Nanobody variants against a Clostridium DUF4912 domain-containing protein

The target is a DUF4912 domain-containing protein from Clostridium.

Target sequence: MTQYEKSNIVLMVQSAHVVFCYYNISPMTIKEFEDIYGQDSWRNSKPILKVYEVKDGITKEIETIHLDSFADNWYINLKESNLNVFVKLGRLLPTGKLVFIAASNNVTTPRDTESENIEVHYINIRGNRLD

Starting nanobody, numbered sequentially along the chain: QVQLQESGGGLVQAGGSLRLSCAASGRTLSSFTMGWFRQAPGKEREFVAAIEWSTGFTYDADSVKGRFAISRDNAKNTVYLQMNSLKPEDTAVYYCAASRLFDETNPRKGFRYWGQGTQVTVSS

Folding the sequences together gives this model.
């Protein structure tokens, strides 16, 4: 599988309340997207990241993040510790349609500690929200 | 290229069970969503179920929820559809499909690779 044919997103644990992802979008993914949704549809869509929790075999969506259009990585703050999570990368079309293009590995964050504040907010090349 | 081959179709009485298999070849499926669709005579092909290969996350059509289960076996590069409590309205040709994209509101639209189909007939 080559970088030209496969998009991917990798998720890793930073702390009990922070996970980090980085992702690569293949030219084939963009081509297939535009074959379906029309010329220029990729540049007119916006990147989003959906965060899912897996608990007792049940998967539920816990967050939607609107990514910077040029970002290729993101730090994600989680409201709880000790979560089994994965993320899905998607493109949101102007019509409101969401198309998923990649899904990550699962990770499990460690349990909280009473003294730890791990809500870490980083700026990437494009920046994201700071508290 | 992904090449898909369905098997396991046949004739079954209402209330019975059947398991469809879809063997994939040509490449690894790690970046794909695999799906099952079905088409009854005179009707459009409809979504049945899908599974994201990397996560195991599944999607089910409301008409089969609780009765059908999609699964996969990484070692065999194979997707399954377990069909329980079958009804005559489940009679259709069932197609295995693969996509790099998944459109939750119109699942059919993103699927580009298709098997030849396998007939499932549910008798009263």
């Amino acid at each position: 599988m080559t970088q030209y044919e496969k998009s991917n997103i990798v998720l890793m644990v930073q702390s009990a309340h922070v996970v980090f992802c980085y992702y690569n979008i293949s030219p084939m993914t963009i081509k297939e997207f535009e074959d379906i949704y029309g010329q220029d549809s990729w540049r007119n869509s916006k990147p989003i990241l959906k965060v899912y929790e897996v608990k007792d075999g049940i998967t539920k969506e816990i967050e939607t993040i609107h990514l910077d259009s040029f970002a290729d990585n993101w730090y994600i703050n989680l409201k709880e510790s000790n979560l089994n999570v994965f993320v899905k990368l998607g493109r949101l079309l102007p019509t409101g349609k969401l198309v998923f293009i990649a899904a990550s590995n699962n990770v499990t964050t460690p349990r909280d500690t009473e003294s730890e504040n791990i809500e870490v907010h980083y700026i990437n090349i494009r920046g994201n929200r700071l508290d | 290229q992904v090449q898909l081959q369905e098997s396991g179709g046949g004739l079954v009485q209402a209330g019975g069970s059947l398991r469809l298999s879809c063997a994939a070849s040509g490449r690894t499926l790690s970046s794909f969503t695999m799906g099952w669709f079905r088409q009854a005579p005179g009707k459009e092909r409809e979504f049945v179920a899908a599974i994201e290969w990397s996560t195991g996350f599944t999607y089910d059509a409301d008409s089969v929820k609780g009765r059908f289960a999609i699964s996969r076996d990484n070692a065999k590069n194979t997707v399954y559809l377990q069909m329980n409590s079958l009804k005559p309205e489940d009679t259709a040709v069932y197609y295995c499909a693969a996509s790099r994209l998944f459109d939750e509101t119109n699942p059919r639209k993103g699927f580009r690779y298709w098997g030849q189909g396998t007939q499932v007939t549910v008798s009263s």

All structures and binding changes described here are computed predictions, not experimental observations.

The first variant combines F to L at position 102 with E to G at position 104, both in CDR3, and shows much poorer predicted binding. In the starting design, the binder's F102 forms a backbone-to-backbone hydrogen bond with the target's F100, and E104 rests against that same residue. The variant has no reliable modelled placement. Glycine removes a packing side chain and may loosen the loop, but neither substitution can be blamed alone. The starting design remains the incumbent.

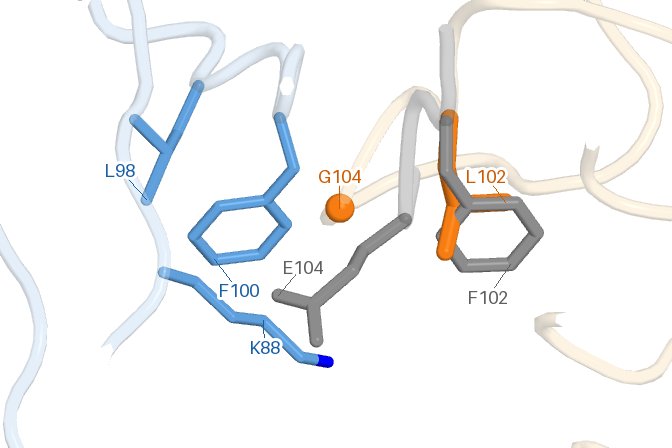
F to L at 102 and E to G at 104 near the target's K88, L98 and F100, with old side chains gray, new ones orange and target residues blue. Throughout, dashed lines are the polar contacts of just the one model drawn; a bond that most other predictions lack is treated as absent in the text.

With F to Y at position 102 alone, the binder is predicted to bind the target more tightly. Tyrosine keeps the backbone hydrogen bond to the target's F100 and also packs against that residue. The likely benefit is extra contact from a slightly longer aromatic side chain that leaves the backbone pairing intact. This variant becomes the incumbent.

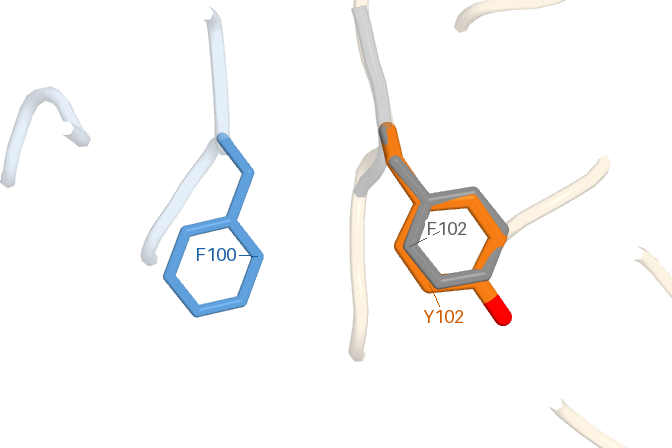
F to Y at 102, with the target's F100.

Predicted binding with S to F at position 54, in CDR2, worsens. Serine only grazes the target's A103 in the incumbent, and the much larger ring merely brushes A103 and K6. The binder's F57 gains packing on the target's K88, but its S30 loses a hydrogen bond to K6. The added bulk seems to disturb a nearby contact without finding a pocket, and serine stays.

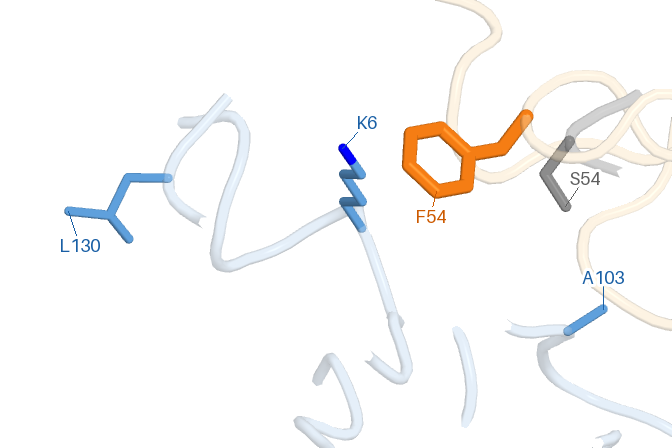
S to F at 54, with the target's K6, A103 and L130.

The next variant pairs S to D at position 31, in CDR1, with E to D at position 52, in CDR2, and its predicted hold on the target is tighter. D31 lies against the target's K6 as serine did, now bringing a negative charge near that lysine. D52 retains the salt bridge to the target's K88 but gives up glutamate's packing there. Better charge matching is plausible, though the contacts do not show which substitution helps. Both are carried forward.

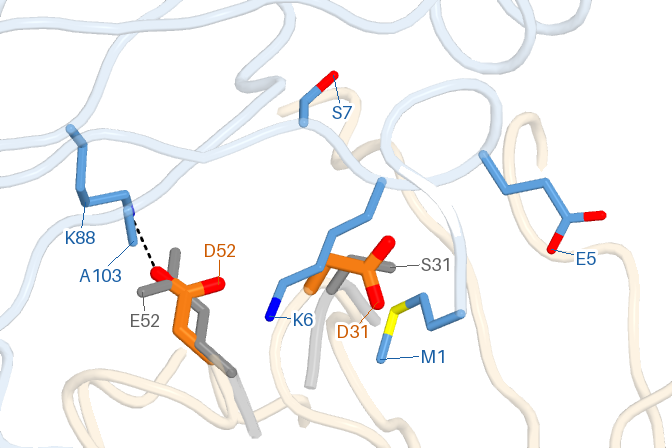
S to D at 31 and E to D at 52, with target residues including K6 and K88.

Put simply, N to P at position 106 is expected to make this binder stick much less tightly. This CDR3 asparagine hardly reaches the target's K97, and proline makes no lasting contact, yet the whole binder shifts. New contacts form, including a salt bridge from D31 to the target's K6, while S30 loses its hydrogen bond to K6 and F57 leaves the target's F86. Proline's restricted backbone probably reshapes the loop. The incumbent stands.

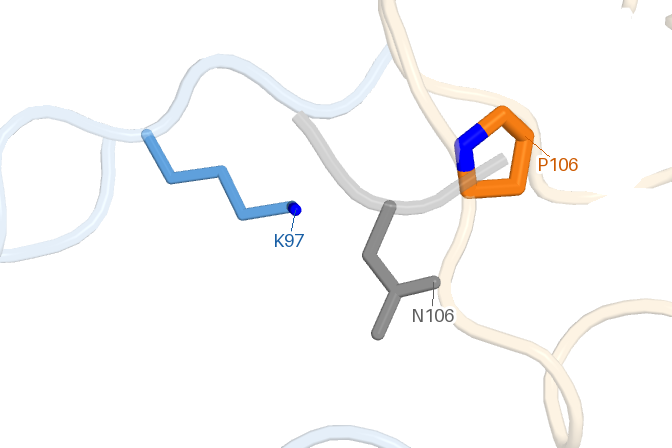
N to P at 106, with the target's K97.

The variant with L to P at position 101, in CDR3, shows far poorer predicted binding. Leucine packs against E32 and F33 in a target helix and I101 in a strand, whereas with proline no dependable bound arrangement emerges. Proline lacks leucine's reach and constrains the backbone just before Y102 pairs with the target, and either could matter. Leucine is retained.

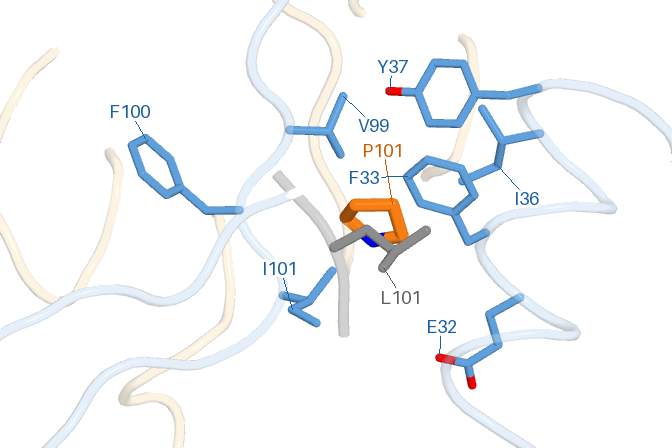
L to P at 101, with target residues including E32, F33 and I101.

With R to H at position 100, also in CDR3, the binder is modelled as binding far less tightly. Arginine hydrogen-bonds to the backbone of the target's E5, packs on M28 and E32, and forms a salt bridge with E32. Histidine, shorter and mostly neutral, keeps only packing and a hydrogen bond at E32. Despite some new packing elsewhere, the binder's R112 also loses its grip on E32, and S30 its bond to K6. The site appears to need arginine's reach and charged head, so the incumbent is kept.

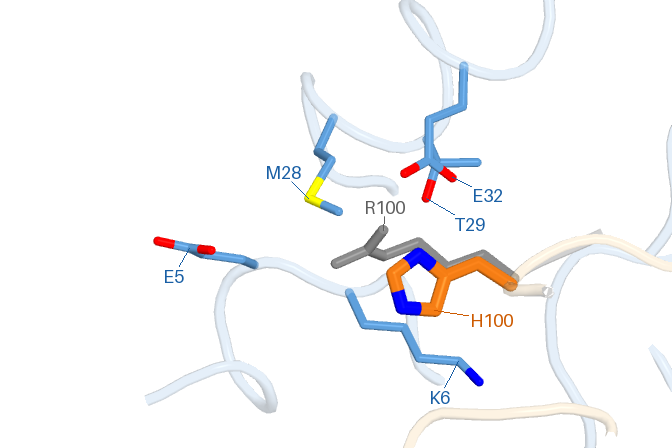
R to H at 100, with target residues including E5, M28 and E32.

Predicted binding with S to D at position 30, in CDR1, improves. Serine's hydrogen bond to the target's K6 becomes a salt bridge. Aspartate is still short enough to suit the position, and its charge complements the lysine, which probably accounts for the gain. D30 joins the incumbent.

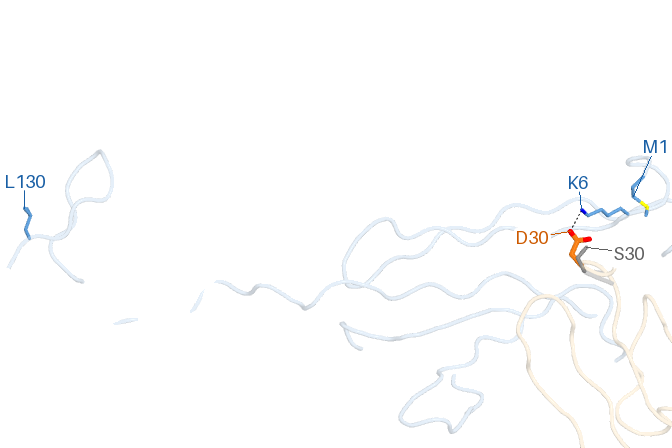
S to D at 30, with the target's M1, K6 and L130.

Next come T to W at position 55, in CDR2, and L to I at position 101, which together leave the predicted hold much looser. Threonine packs on the target's F86, while tryptophan only skims its N106. Isoleucine trades leucine's contacts with the target's E32, F33 and I101 for I36 and V99. The binder's W53 gains packing on target residues 100 to 102, but S54 loses the hydrogen bond it makes in the incumbent to the backbone of A103. The new contacts apparently cannot replace the old, although the blame cannot be divided. Neither substitution is kept.

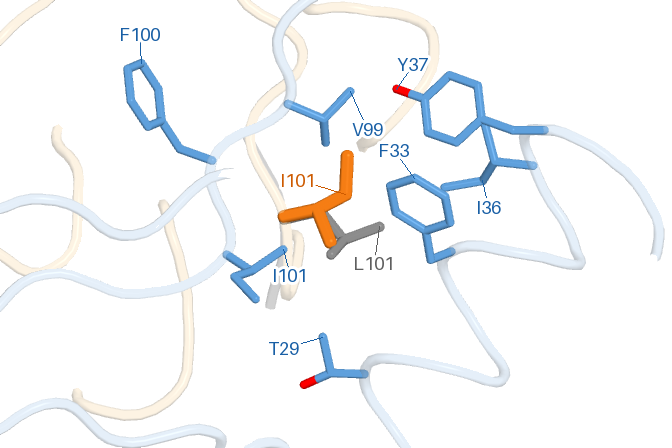
L to I at 101, with target residues including F33, I36, V99 and I101.

Substituting S to I at position 54 and Y to D at position 102 is predicted to make the binder stick far less tightly. The incumbent's S54 bonds to the backbone of the target's A103, and Y102 pairs with and packs on the target's F100. The variant cannot be placed with confidence. Isoleucine has no hydroxyl to offer, and aspartate puts a charge where a ring met a nonpolar surface, so either or both could be responsible. The incumbent is unchanged.

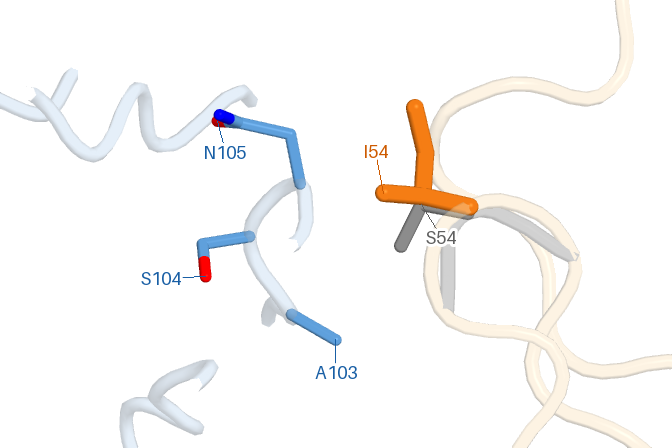
S to I at 54, with the variant laid onto the earlier design's pose beside the target's A103, S104 and N105.

The variant with T to G at position 28, in CDR1, shows essentially unchanged predicted binding. Threonine makes only glancing contact with the target's K6, and glycine makes none that persists. This side chain seems to contribute little, and the incumbent keeps T28.

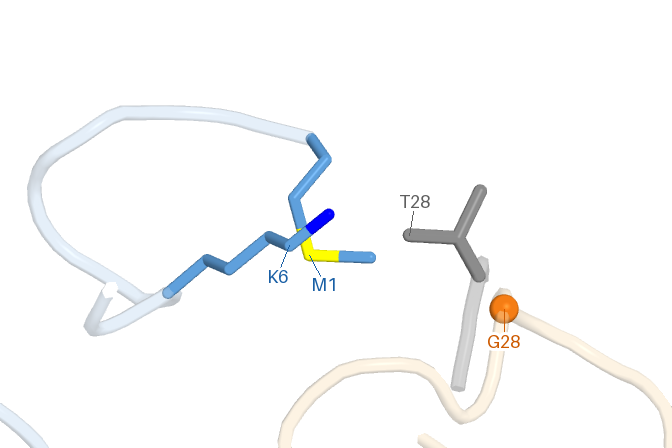
T to G at 28, with the target's M1 and K6.

With R to N at position 112, in CDR3, the binder is expected to bind much less tightly. Arginine packs on the target's E32 and forms salt bridges with E32 and D35, despite lying near the positively charged K31. Short, neutral asparagine scarcely reaches E32. The binder's E104 gains a backbone hydrogen bond with the target's L98, but that apparently cannot offset losing the charge pairing with the acidic helix. R112 stays.

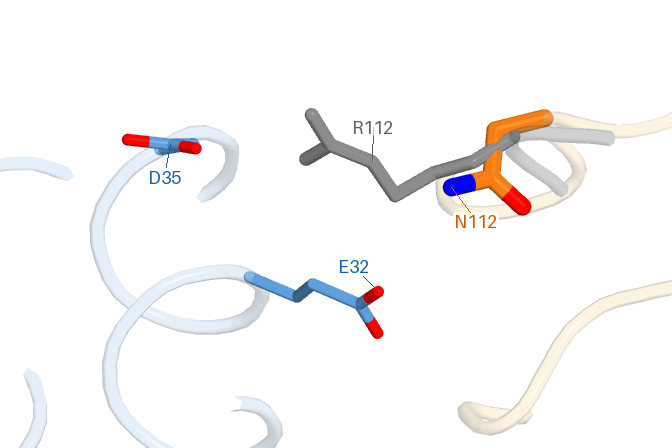
R to N at 112, with the target's E32 and D35.

Predicted binding with R to Y at position 27, in CDR1, worsens sharply. This arginine forms a salt bridge with the target's E5 in the starting design, but in the incumbent it only brushes E5 and K6. Tyrosine has no stable contact, while the binder's L101 and E104 gain contacts with the target's V99 and L98. These changes do not explain so large a loss. The substitution is dropped.

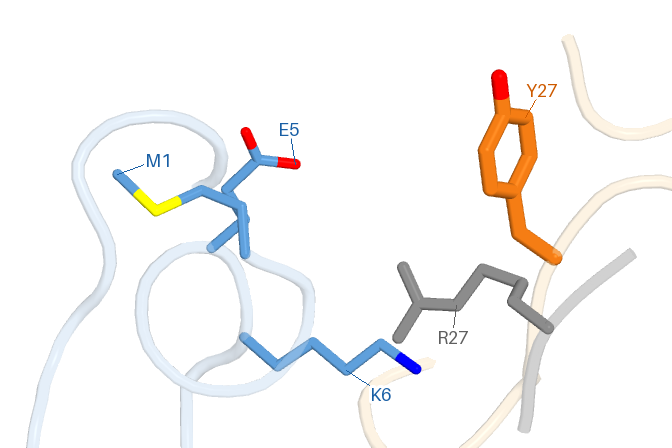
R to Y at 27, with the target's M1, E5 and K6.

Combining F to M at position 57, in CDR2, with G to S at position 110, in CDR3, gives a tighter predicted hold. Methionine preserves phenylalanine's packing on the target's T59 and F86 and extends it to Y52, perhaps because a flexible chain follows this strand surface better than a rigid ring. Serine lightly touches the target's I36 and Y37, where glycine grazed only I36. The gain comes despite S54 losing its hydrogen bond to the target's A103, and it belongs to the pair, since neither is tested alone. Both enter the incumbent.

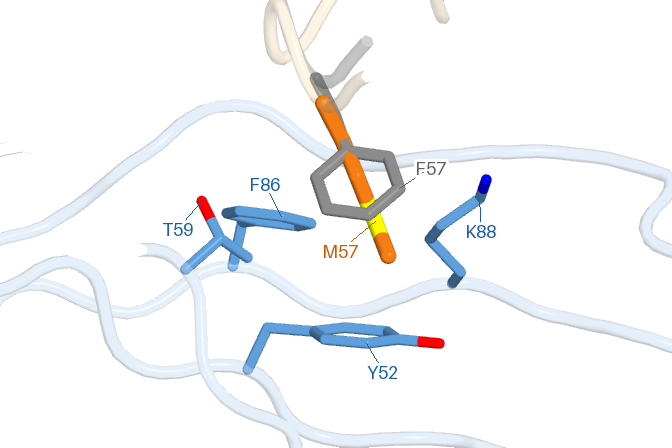
F to M at 57, with the target's Y52, T59, F86 and K88.

Finally, R to K at position 100 is predicted to make the binder stick less tightly. Lysine keeps the positive charge and the hydrogen bond to the backbone of the target's E5, but loses the packing on M28 and E32 and the salt bridge with E32. The binder's T105 and Y113 also lose hydrogen bonds to the target's K97 and E32, respectively. Charge alone seems insufficient: arginine's broad guanidinium group can serve several partners at once, which neither lysine nor histidine reproduces. R100 is retained.

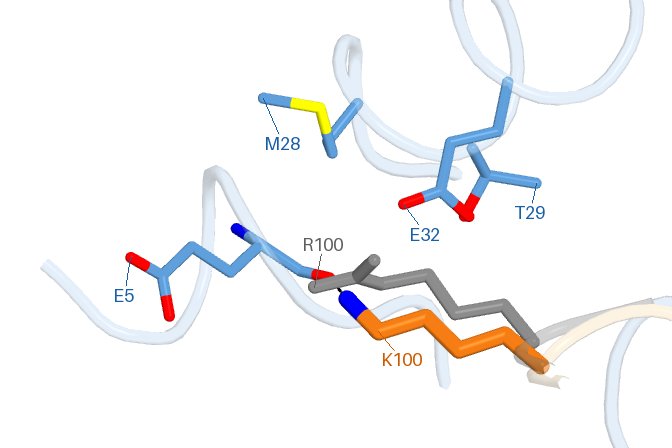
R to K at 100, with the target's E5, M28, T29 and E32.

The best design overall carries D30, D31, D52, M57, Y102 and S110. It is predicted to bind far better than the starting nanobody, with a confidently modelled interface.

Final sequence: QVQLQESGGGLVQAGGSLRLSCAASGRTLDDFTMGWFRQAPGKEREFVAAIDWSTGMTYDADSVKGRFAISRDNAKNTVYLQMNSLKPEDTAVYYCAASRLYDETNPRKSFRYWGQGTQVTVSS

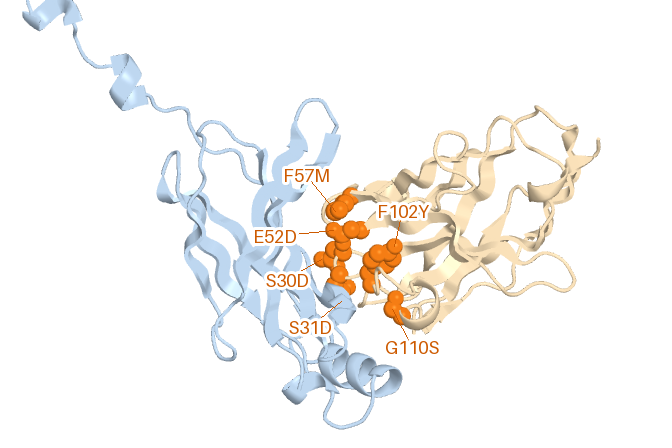
The final complex, with the target pale blue, the binder pale orange and side chains that differ from the start as orange spheres.

For this target, the predictions favor a binder anchored through CDR3. They favor arginine at binder position 100, spanning the target's E5, M28 and E32, and at 112, meeting E32 and D35. Between them, they favor leucine at 101 against the target's F33 and I101, and tyrosine at 102, pairing with and packing on its F100. The binder's D103 and T105 engage the target's K97, and K109 lies on I36 and Y37, though these positions are untested.

Outside CDR3, the predictions favor aspartate at binder position 30, facing the target's K6. Aspartates at 31 and 52 are supported only as a pair, and the salt bridge from D52 to the target's K88 is not evident in the final model. Threonine at 55 and methionine at 57 cover the target's F86, with methionine supported only alongside S110. The predictions argue against proline at 101 or 106, bulk at 54, and shorter replacements for the CDR3 arginines. They also favor keeping R27, a reminder that a residue with little visible contact is not necessarily free to change.